# Designing a minibinder for CCR4-NOT transcription complex subunit 9

The target is CCR4-NOT transcription complex subunit 9.

Target sequence: MHSLATAAPVPTALAQVDREKIYQWINELSSPETRENALLELSKKRESVPDLAPMLWHSFGTIAALLQEIVNIYPSINPPTLTAHQSNRVCNALALLQCVASHPETRSAFLAAHIPLFLYPFLHTVSKTRPFEYLRLTSLGVIGES

Starting binder sequence: MSEELEEKFEELEERLEEVKASGNHEEAEELYEEQDELYDENPGDEEFAVKSIRFFMQILEILQSQ

Predicted starting complex, target first:
Amino acid sequence: MHSLATAAPVPTALAQVDREKIYQWINELSSPETRENALLELSKKRESVPDLAPMLWHSFGTIAALLQEIVNIYPSINPPTLTAHQSNRVCNALALLQCVASHPETRSAFLAAHIPLFLYPFLHTVSKTRPFEYLRLTSLGVIGES
Amino acid sequence: MSEELEEKFEELEERLEEVKASGNHEEAEELYEEQDELYDENPGDEEFAVKSIRFFMQILEILQSQ
């Protein structure tokens, strides 16, 4: 009961500041007004925060927000009107879902929820524009973790 | 999931079936809010978390239909 509760090495002061920012951005995912910036910043940090996936998964409003971002672009698939801004934004959400899909603590629950089914419409797109190429590539990354 | 939570969730699922038949967006949003509250009251139940996400996915499908 002693060292394991506190045994994790204390991060450097810079790493602790980054961790407070991570919590702030996760909270900001729940509000439409702050979500876009939070998606961008969390996506940039995803490989440097080893427990990001459980933090995202255990916040229900967070997963719901990521799923909302996915379905919000369905009207832009056909007709194929997806813009670079829309593609970048949804792909930031997909990058966070990829963290959840690949993490040992969250992978089973992610698959049991059948979240990858929401990505198949993206894989069926045929447009050769860069927004769609990025969307397909990023969606394949999430599905490949499954 | 406790028996009490299962009963509450089953009631939400029954209402979801009615909302799927009607397509009413306001009722779908109301169900989302009720599910969100129930989820917040029951942290740490992984089975319920998965069921909640799947419930929300169905809400999104309703809201995307015209």
């Amino acid at each position: 009961m002693h060292s394991l509760a506190t045994a994790a090495p204390v991060p450097t002061a810079l790493a602790q500041v980054d961790r407070e920012k991570i919590y702030q951005w996760i909270n900001e995912l729940s509000s439409p007004e702050t979500r876009e910036n939070a998606l961008l910043e969390l996506s940039k940090k995803r490989e440097s925060v080893p427990d990001l996936a459980p933090m995202l998964w255990h916040s229900f409003g967070t997963i719901a927000a990521l799923l909302q971002e996915i379905v919000n672009i369905y009207p832009s698939i056909n007709p194929p009107t997806l813009t670079a801004h829309q593609s970048n934004r949804v792909c930031n959400a997909l990058a966070l879902l990829q963290c959840v899909a690949s993490h040992p603590e969250t992978r089973s629950a992610f698959l049991a929820a059948h979240i990858p089914l929401f990505l198949y419409p993206f894989l069926h797109t045929v447009s050769k524009t860069r927004p769609f190429e990025y969307l397909r590539l990023t969606s394949l990354g999430v599905i490949g973790e499954s | 999931m406790s028996e009490e939570l299962e009963e509450k969730f089953e009631e939400l699922e029954e209402r979801l079936e009615e909302v799927k038949a009607s397509g009413n967006h306001e009722e779908a949003e109301e169900l989302y809010e009720e599910q969100d509250e129930l989820y917040d009251e029951n942290p740490g139940d992984e089975e319920f978390a998965v069921k909640s996400i799947r419930f929300f996915m169905q809400i999104l499908e309703i809201l995307q239909s015209q």

Every structure here is computed, and every statement about binding is drawn from those predictions rather than from measurement.

## The binder's second and third helices

Problem: Round 1 makes Arg54Leu in the binder's third helix. How does it compare with the starting design?

Solution: It is predicted to bind worse. A charged side chain becomes hydrophobic, but neither version settles into a reliable position on the target, so no contacts explain the result.

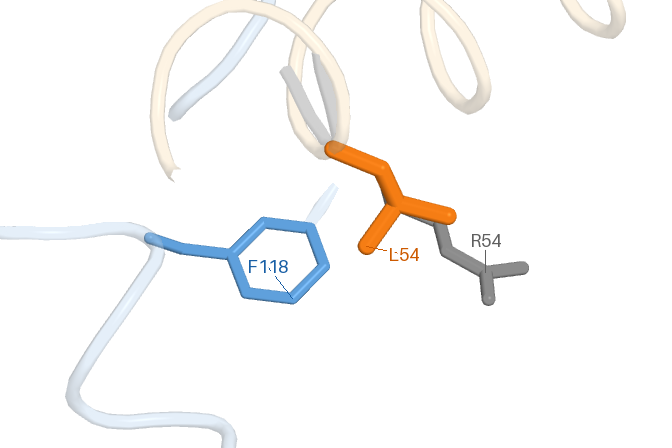
Arg54Leu near target Phe118, with the old side chain gray, the new one orange and target residues blue. Here and below, any dashes link polar atoms that lie close in one sampled model; a bond that most other predictions lack is treated as absent in the text.

Problem: Round 2 tries Tyr39Val in the second helix. What follows?

Solution: Predicted binding is worse than for the start. Valine gives up the aromatic ring and hydroxyl, and the binder's placement remains uncertain.

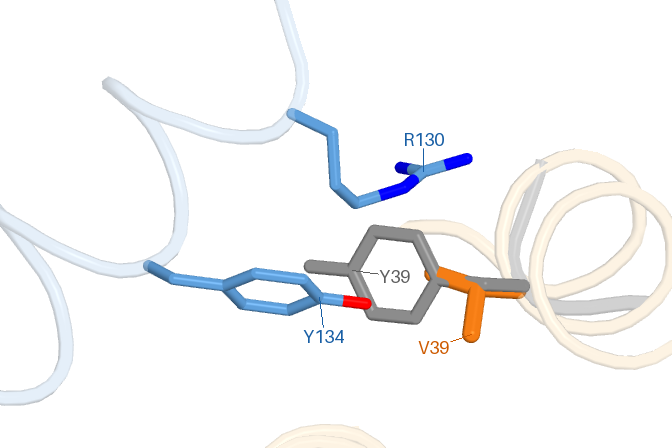
Tyr39Val with target Arg130 and Tyr134.

Problem: Round 3 combines Tyr39Leu + Glu61Ala, one in each of these helices. How does the pair fare?

Solution: It is predicted to bind worse. Both side chains lose their polar groups, and no dependable interface appears.

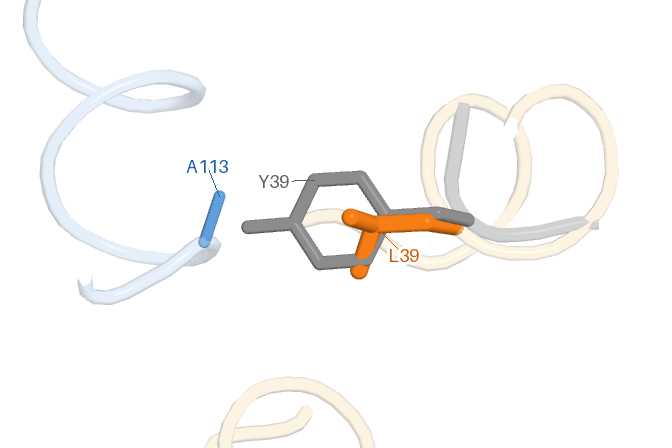
Tyr39Leu with target Ala113.

Problem: What does Met57Leu + Gln64Leu, both in the third helix, do in round 4?

Solution: The variant is expected to bind worse than the start. Leucine suits helices and hydrophobic surfaces, but the model offers no trustworthy contacts for either new side chain.

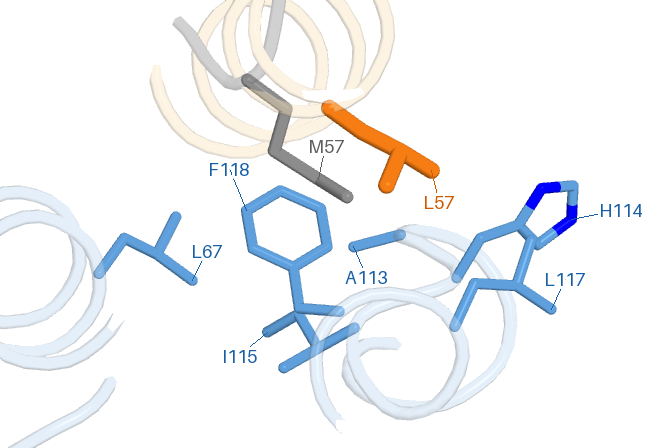
Met57Leu with target Leu67, Ala113, Ile115 and Phe118.

Problem: Round 5 replaces acidic residues in both helices through Asp36Ile + Glu61Val. What is the effect?

Solution: Computed binding is worse. Exchanging negative charges for branched hydrocarbon leaves the docking unresolved.

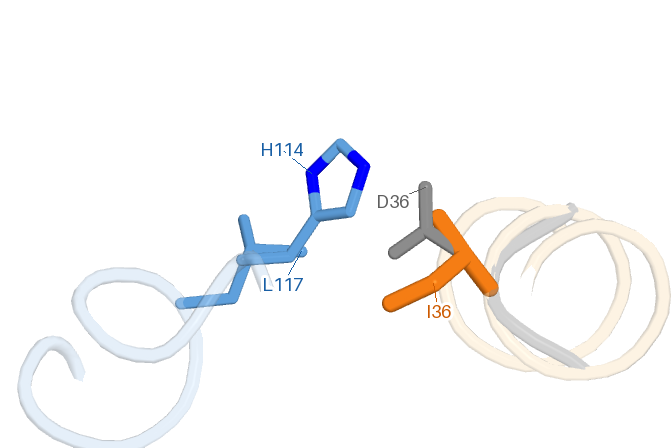
Asp36Ile with target His114 and Leu117.

Problem: Round 6 brings Glu46Asp + Leu60Gly to the third helix. How does that compare?

Solution: The pair is predicted to bind worse. Glycine tends to loosen helices, which could contribute, but the complex is too uncertain to assign a cause.

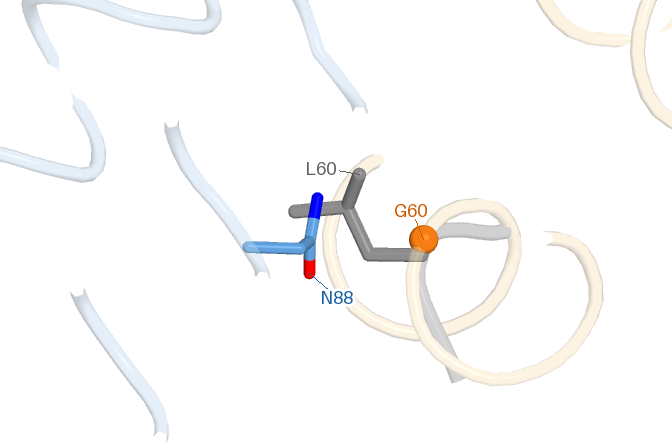
Leu60Gly with target Asn88.

Problem: Round 7 puts a tyrosine in each helix with Asp36Tyr + Met57Tyr. What happens?

Solution: Modelled binding is worse than for the start. The rings offer more surface for packing, yet no well-defined complex forms.

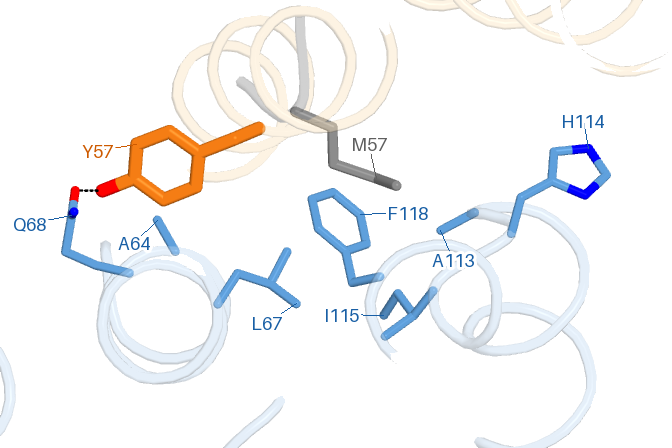
Met57Tyr with target Ala64, Leu67, Gln68 and Phe118.

Problem: How does Val50Gln, in the third helix, fare in round 8?

Solution: It is predicted to bind worse. A small hydrophobic side chain becomes longer and polar, with no reliable contacts to explain the difference.

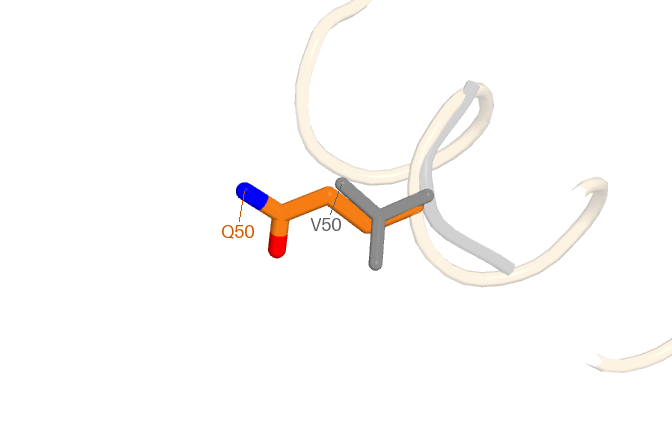
Val50Gln, with no target residue close enough to be drawn.

Problem: Round 9 pairs Asp36Lys in the second helix with Phe56Gln in the third. What results?

Solution: This design is predicted to bind far better and becomes the best design so far. The binder now has a well-defined position, with Lys36 and Gln56 both resting against Phe60 in a target loop. Gln56 also hydrogen-bonds to the backbone of target Gly61.

Lysine's long hydrocarbon stem can lie against an aromatic ring, while glutamine's amide can make a bond that phenylalanine's side chain cannot. Both features may help, and this round cannot separate them.

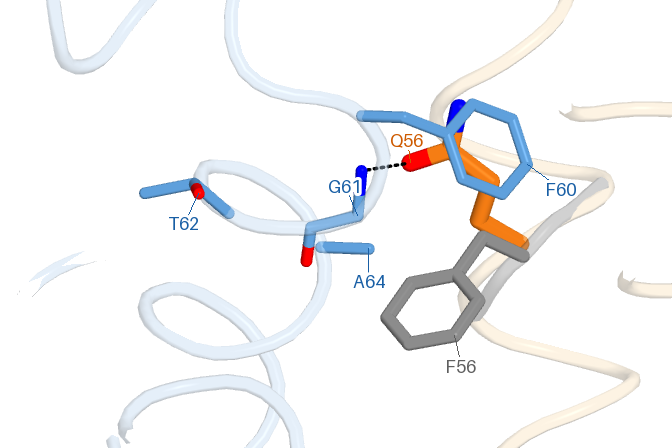
Phe56Gln with target Phe60, Gly61, Thr62 and Ala64.

## Around target Trp57 and Phe60

Problem: Round 10 adds Gln35Met, in the second helix, to the design carrying Lys36 and Gln56. How does it do?

Solution: Predicted binding is better, and Met35 is carried forward. Both glutamine and methionine touch target Phe60, but a flexible, nonpolar side chain probably suits that ring better here. Elsewhere, binder Glu46, Val50 and Leu60 gain contact with target Ser108, Ala109 and Ala65, respectively, while binder Ile53 loses contact with target Ile63.

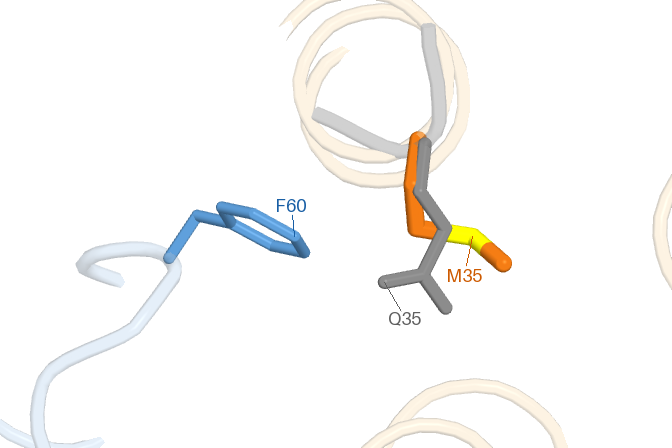
Gln35Met with target Phe60.

Problem: Round 11 tests Ile53Tyr in the third helix. What does the larger side chain do?

Solution: It is predicted to bind far worse than the best design so far. Ile53 lies against target Trp57, and tyrosine keeps that contact while also reaching target Ile63 and Ala113. However, binder Val50 loses its own contact with Trp57. The bulky ring may crowd this spot and disturb its neighbors, so touching more residues need not mean a better fit.

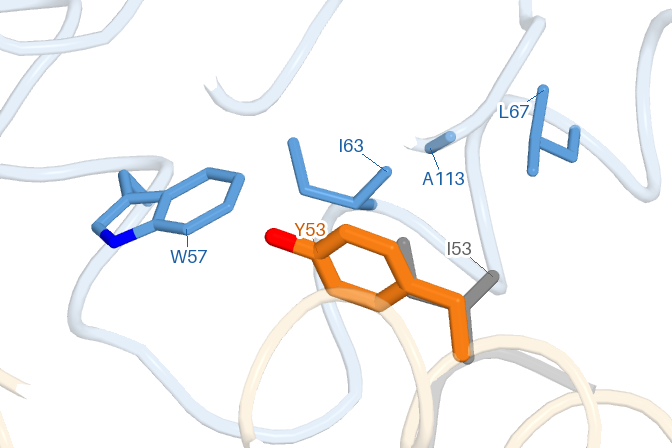
Ile53Tyr with target Trp57, Ile63, Leu67 and Ala113.

Problem: Round 12 changes both helices with Tyr39Leu + Gln56His. What is the outcome?

Solution: Modelled binding is far worse, and the binder no longer docks reliably. Previously, Tyr39 hydrogen-bonded to the backbone of target Trp57 and lay against target His58 and Phe60, while Gln56 touched Phe60 and bonded to the Gly61 backbone. Leucine has no hydroxyl, and histidine differs from glutamine in reach and geometry. Losing these backbone bonds is a plausible cause, though either substitution could be responsible.

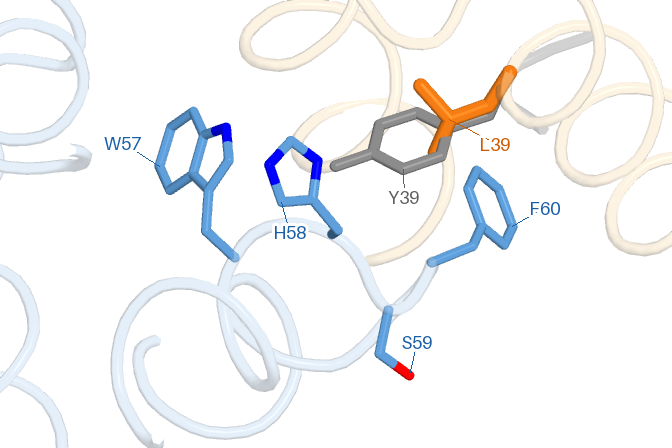
Tyr39Leu with target Trp57, His58, Ser59 and Phe60.

## The binder's loop and flanking helices

Problem: Round 13 makes Pro43Ser + Gln64Asp, in the loop before the third helix and near that helix's far end. How do they fare?

Solution: Together they are predicted to bind better, and both join the best design so far. Pro43 only grazed target His58, whereas Ser43 rests against it and forms a hydrogen bond. Asp64 keeps glutamine's contact with target Pro32 but trades a hydrogen bond to target Gln68 for a salt bridge with target Arg35. Either new polar pairing could account for the gain.

Binder Tyr32 also gains a hydrogen bond to target Ser30, and Tyr39 reaches target Ser59. Binder Leu60 exchanges contact with target Ala64 for Ser30.

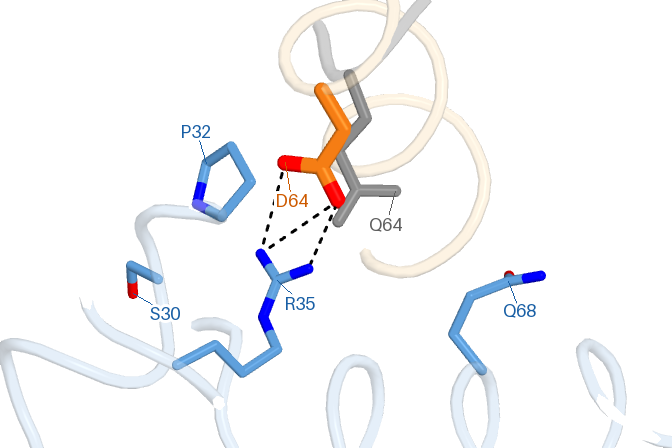
Gln64Asp with target Ser30, Pro32, Arg35 and Gln68.

Problem: Round 14 restores a starting residue in the third helix with Gln56Phe. What happens?

Solution: The variant is predicted to bind far worse. Phenylalanine touches target Phe60 and Gly61, but glutamine's hydrogen bond to the Gly61 backbone disappears. New contacts elsewhere, including a bond from binder Glu46 to the backbone of target Ala109, do not compensate.

This single substitution shows that Gln56 matters in the model and suggests that it contributed in round 9. The likely reason is that this target loop favors a well-placed polar partner over added hydrophobic surface.

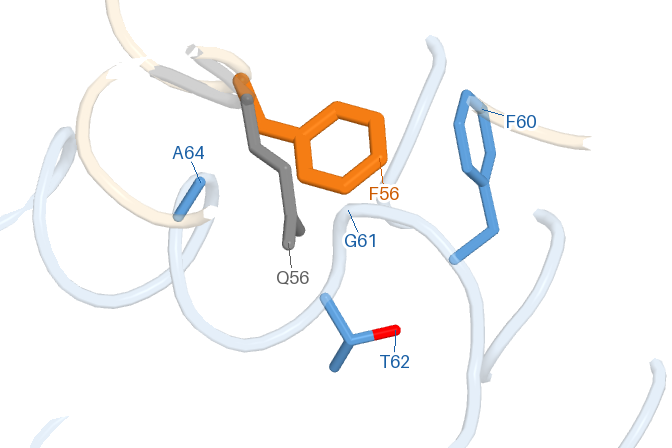
Gln56Phe with target Phe60, Gly61, Thr62 and Ala64.

Problem: Round 15 tries Tyr39Ser in the second helix together with the start of the third, as Tyr39Ser + Glu46Pro. How does this compare?

Solution: Computed binding is far worse than for the best design so far. Ser39 still touches target Phe60 but loses tyrosine's bond to the Trp57 backbone and its contacts with His58 and Ser59, presumably because it is too short. Pro46 touches target Ala112, giving up glutamate's hydrogen bond to Ser108 and its packing against Ser108 and Ala109.

Binder Ser43 also lets go of target His58, and Tyr32 loses its bond to target Ser30. The damage is widespread and cannot be assigned to one substitution.

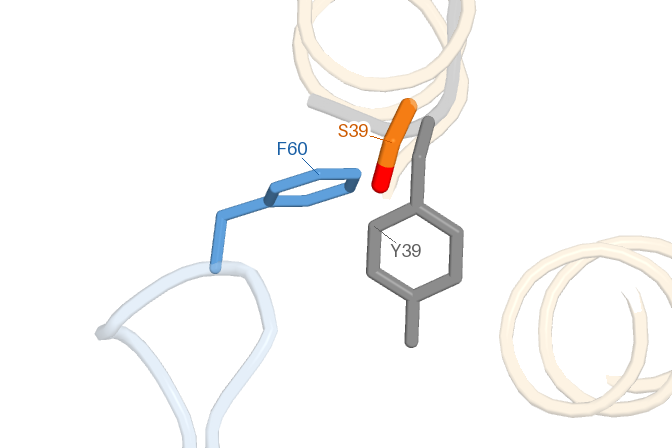
Tyr39Ser with target Phe60.

## Side chains on the helical faces

Problem: Round 16 introduces Tyr32His + Met57Ser in the second and third helices. What is the effect?

Solution: Predicted binding is about the same, and neither substitution is kept. His32 still touches target Phe60 but lacks tyrosine's bond to target Ser30. Met57 lay against target Ala64, Leu67, Gln68 and Phe118, whereas serine only brushes Ala64.

New contacts from binder Gln56, Ile59 and Leu60 to target Gly61, Phe60 and Gln68, respectively, may offset these losses. Even so, the contacts do not fully explain why so little changes.

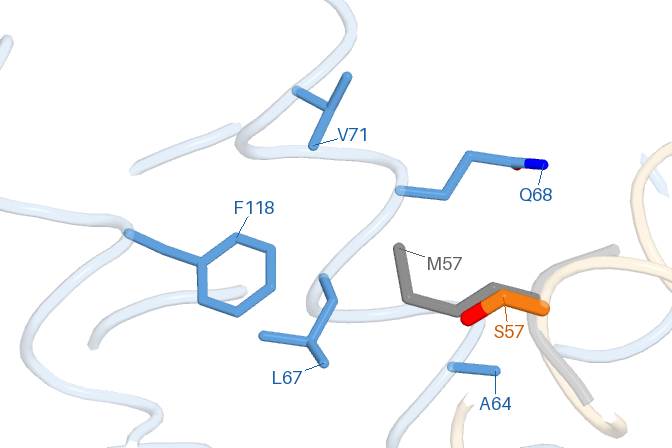
Met57Ser with target Ala64, Leu67, Gln68, Val71 and Phe118.

Problem: Round 17 shortens a third-helix side chain with Ile53Ala. What follows?

Solution: It is predicted to bind worse. Alanine makes no lasting contact with the target, and binder Val50 also loses target Trp57, although binder Ile59 gains target Phe60. Together with round 11, this suggests that position 53 needs a medium-sized hydrophobic side chain, with alanine too small and tyrosine too large or polar.

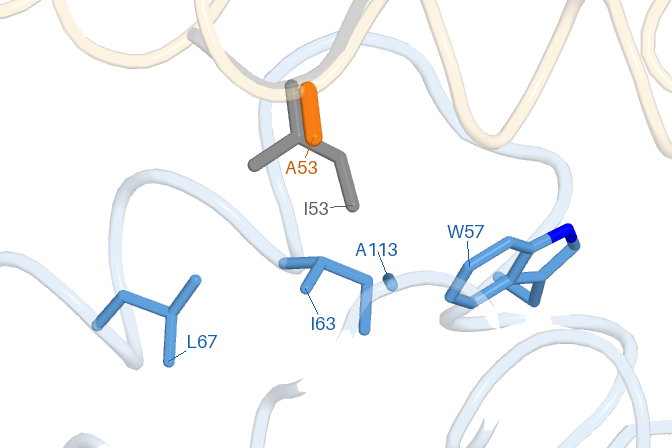
Ile53Ala with target Trp57, Ile63, Leu67 and Ala113.

Problem: Round 18 makes Ile59Leu in the third helix. How does it fare?

Solution: Expected binding is essentially unchanged, so Ile59 stays. Isoleucine only skims target Phe60, leucine makes no persistent contact, and binder Leu60 slips away from target Ser30. A conservative swap at the edge of the interface probably has little to disturb.

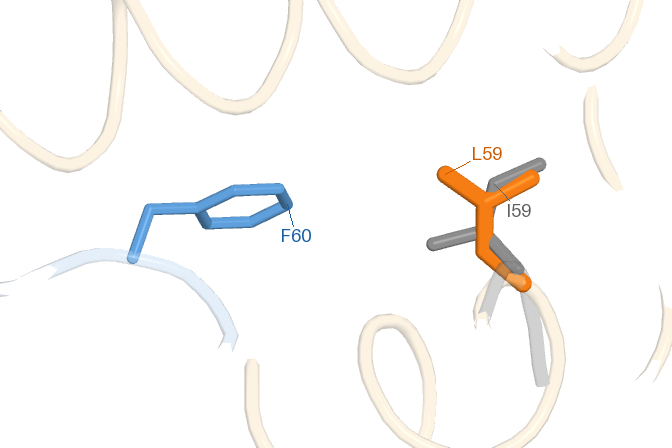
Ile59Leu with target Phe60.

## The interface as a whole

The best design overall comes from round 13 and carries Gln35Met + Asp36Lys + Pro43Ser + Phe56Gln + Gln64Asp. It has a confidently modelled interface and is predicted to bind far better than the start.

Final binder sequence: MSEELEEKFEELEERLEEVKASGNHEEAEELYEEMKELYDENSGDEEFAVKSIRFQMQILEILDSQ

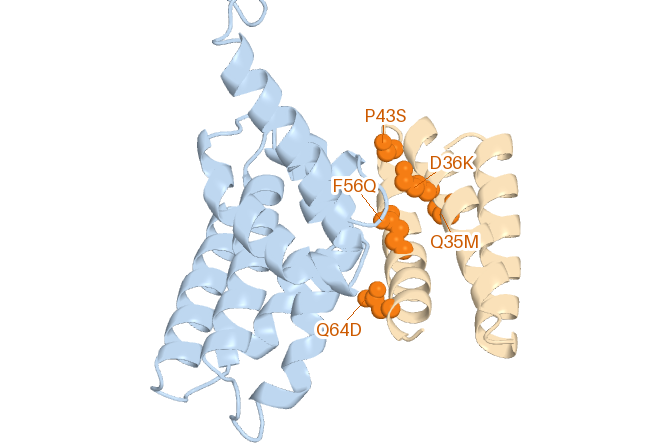
The final complex, with the target pale blue, the binder pale orange and side chains that differ from the start as orange spheres.

The predictions favor a binder that surrounds target Phe60 with rings and hydrocarbon, supplied here by Tyr32, Met35, Lys36 and Tyr39, and offers hydrogen bonds to the nearby backbone. The clearest case is binder Gln56, whose amide reaches target Gly61. Binder Tyr39 similarly reaches the backbone of target Trp57, though its evidence at this interface comes only from paired substitutions.

Against the side chain of target Trp57, the models favor compact hydrophobic packing from binder Ala49, Val50 and Ile53. Around the rim, the favored design has polar partners: binder Ser43 for target His58, Asp64 for target Arg35 and Glu46 for target Ser108, none tested alone. Binder Met57 covers the patch around target Leu67 and Phe118, but appears replaceable in at least one combination, and position 59 tolerates leucine.

The predictions argue against phenylalanine at binder position 56, against a bulky ring or a tiny side chain at 53, and, less certainly, against giving up Tyr39.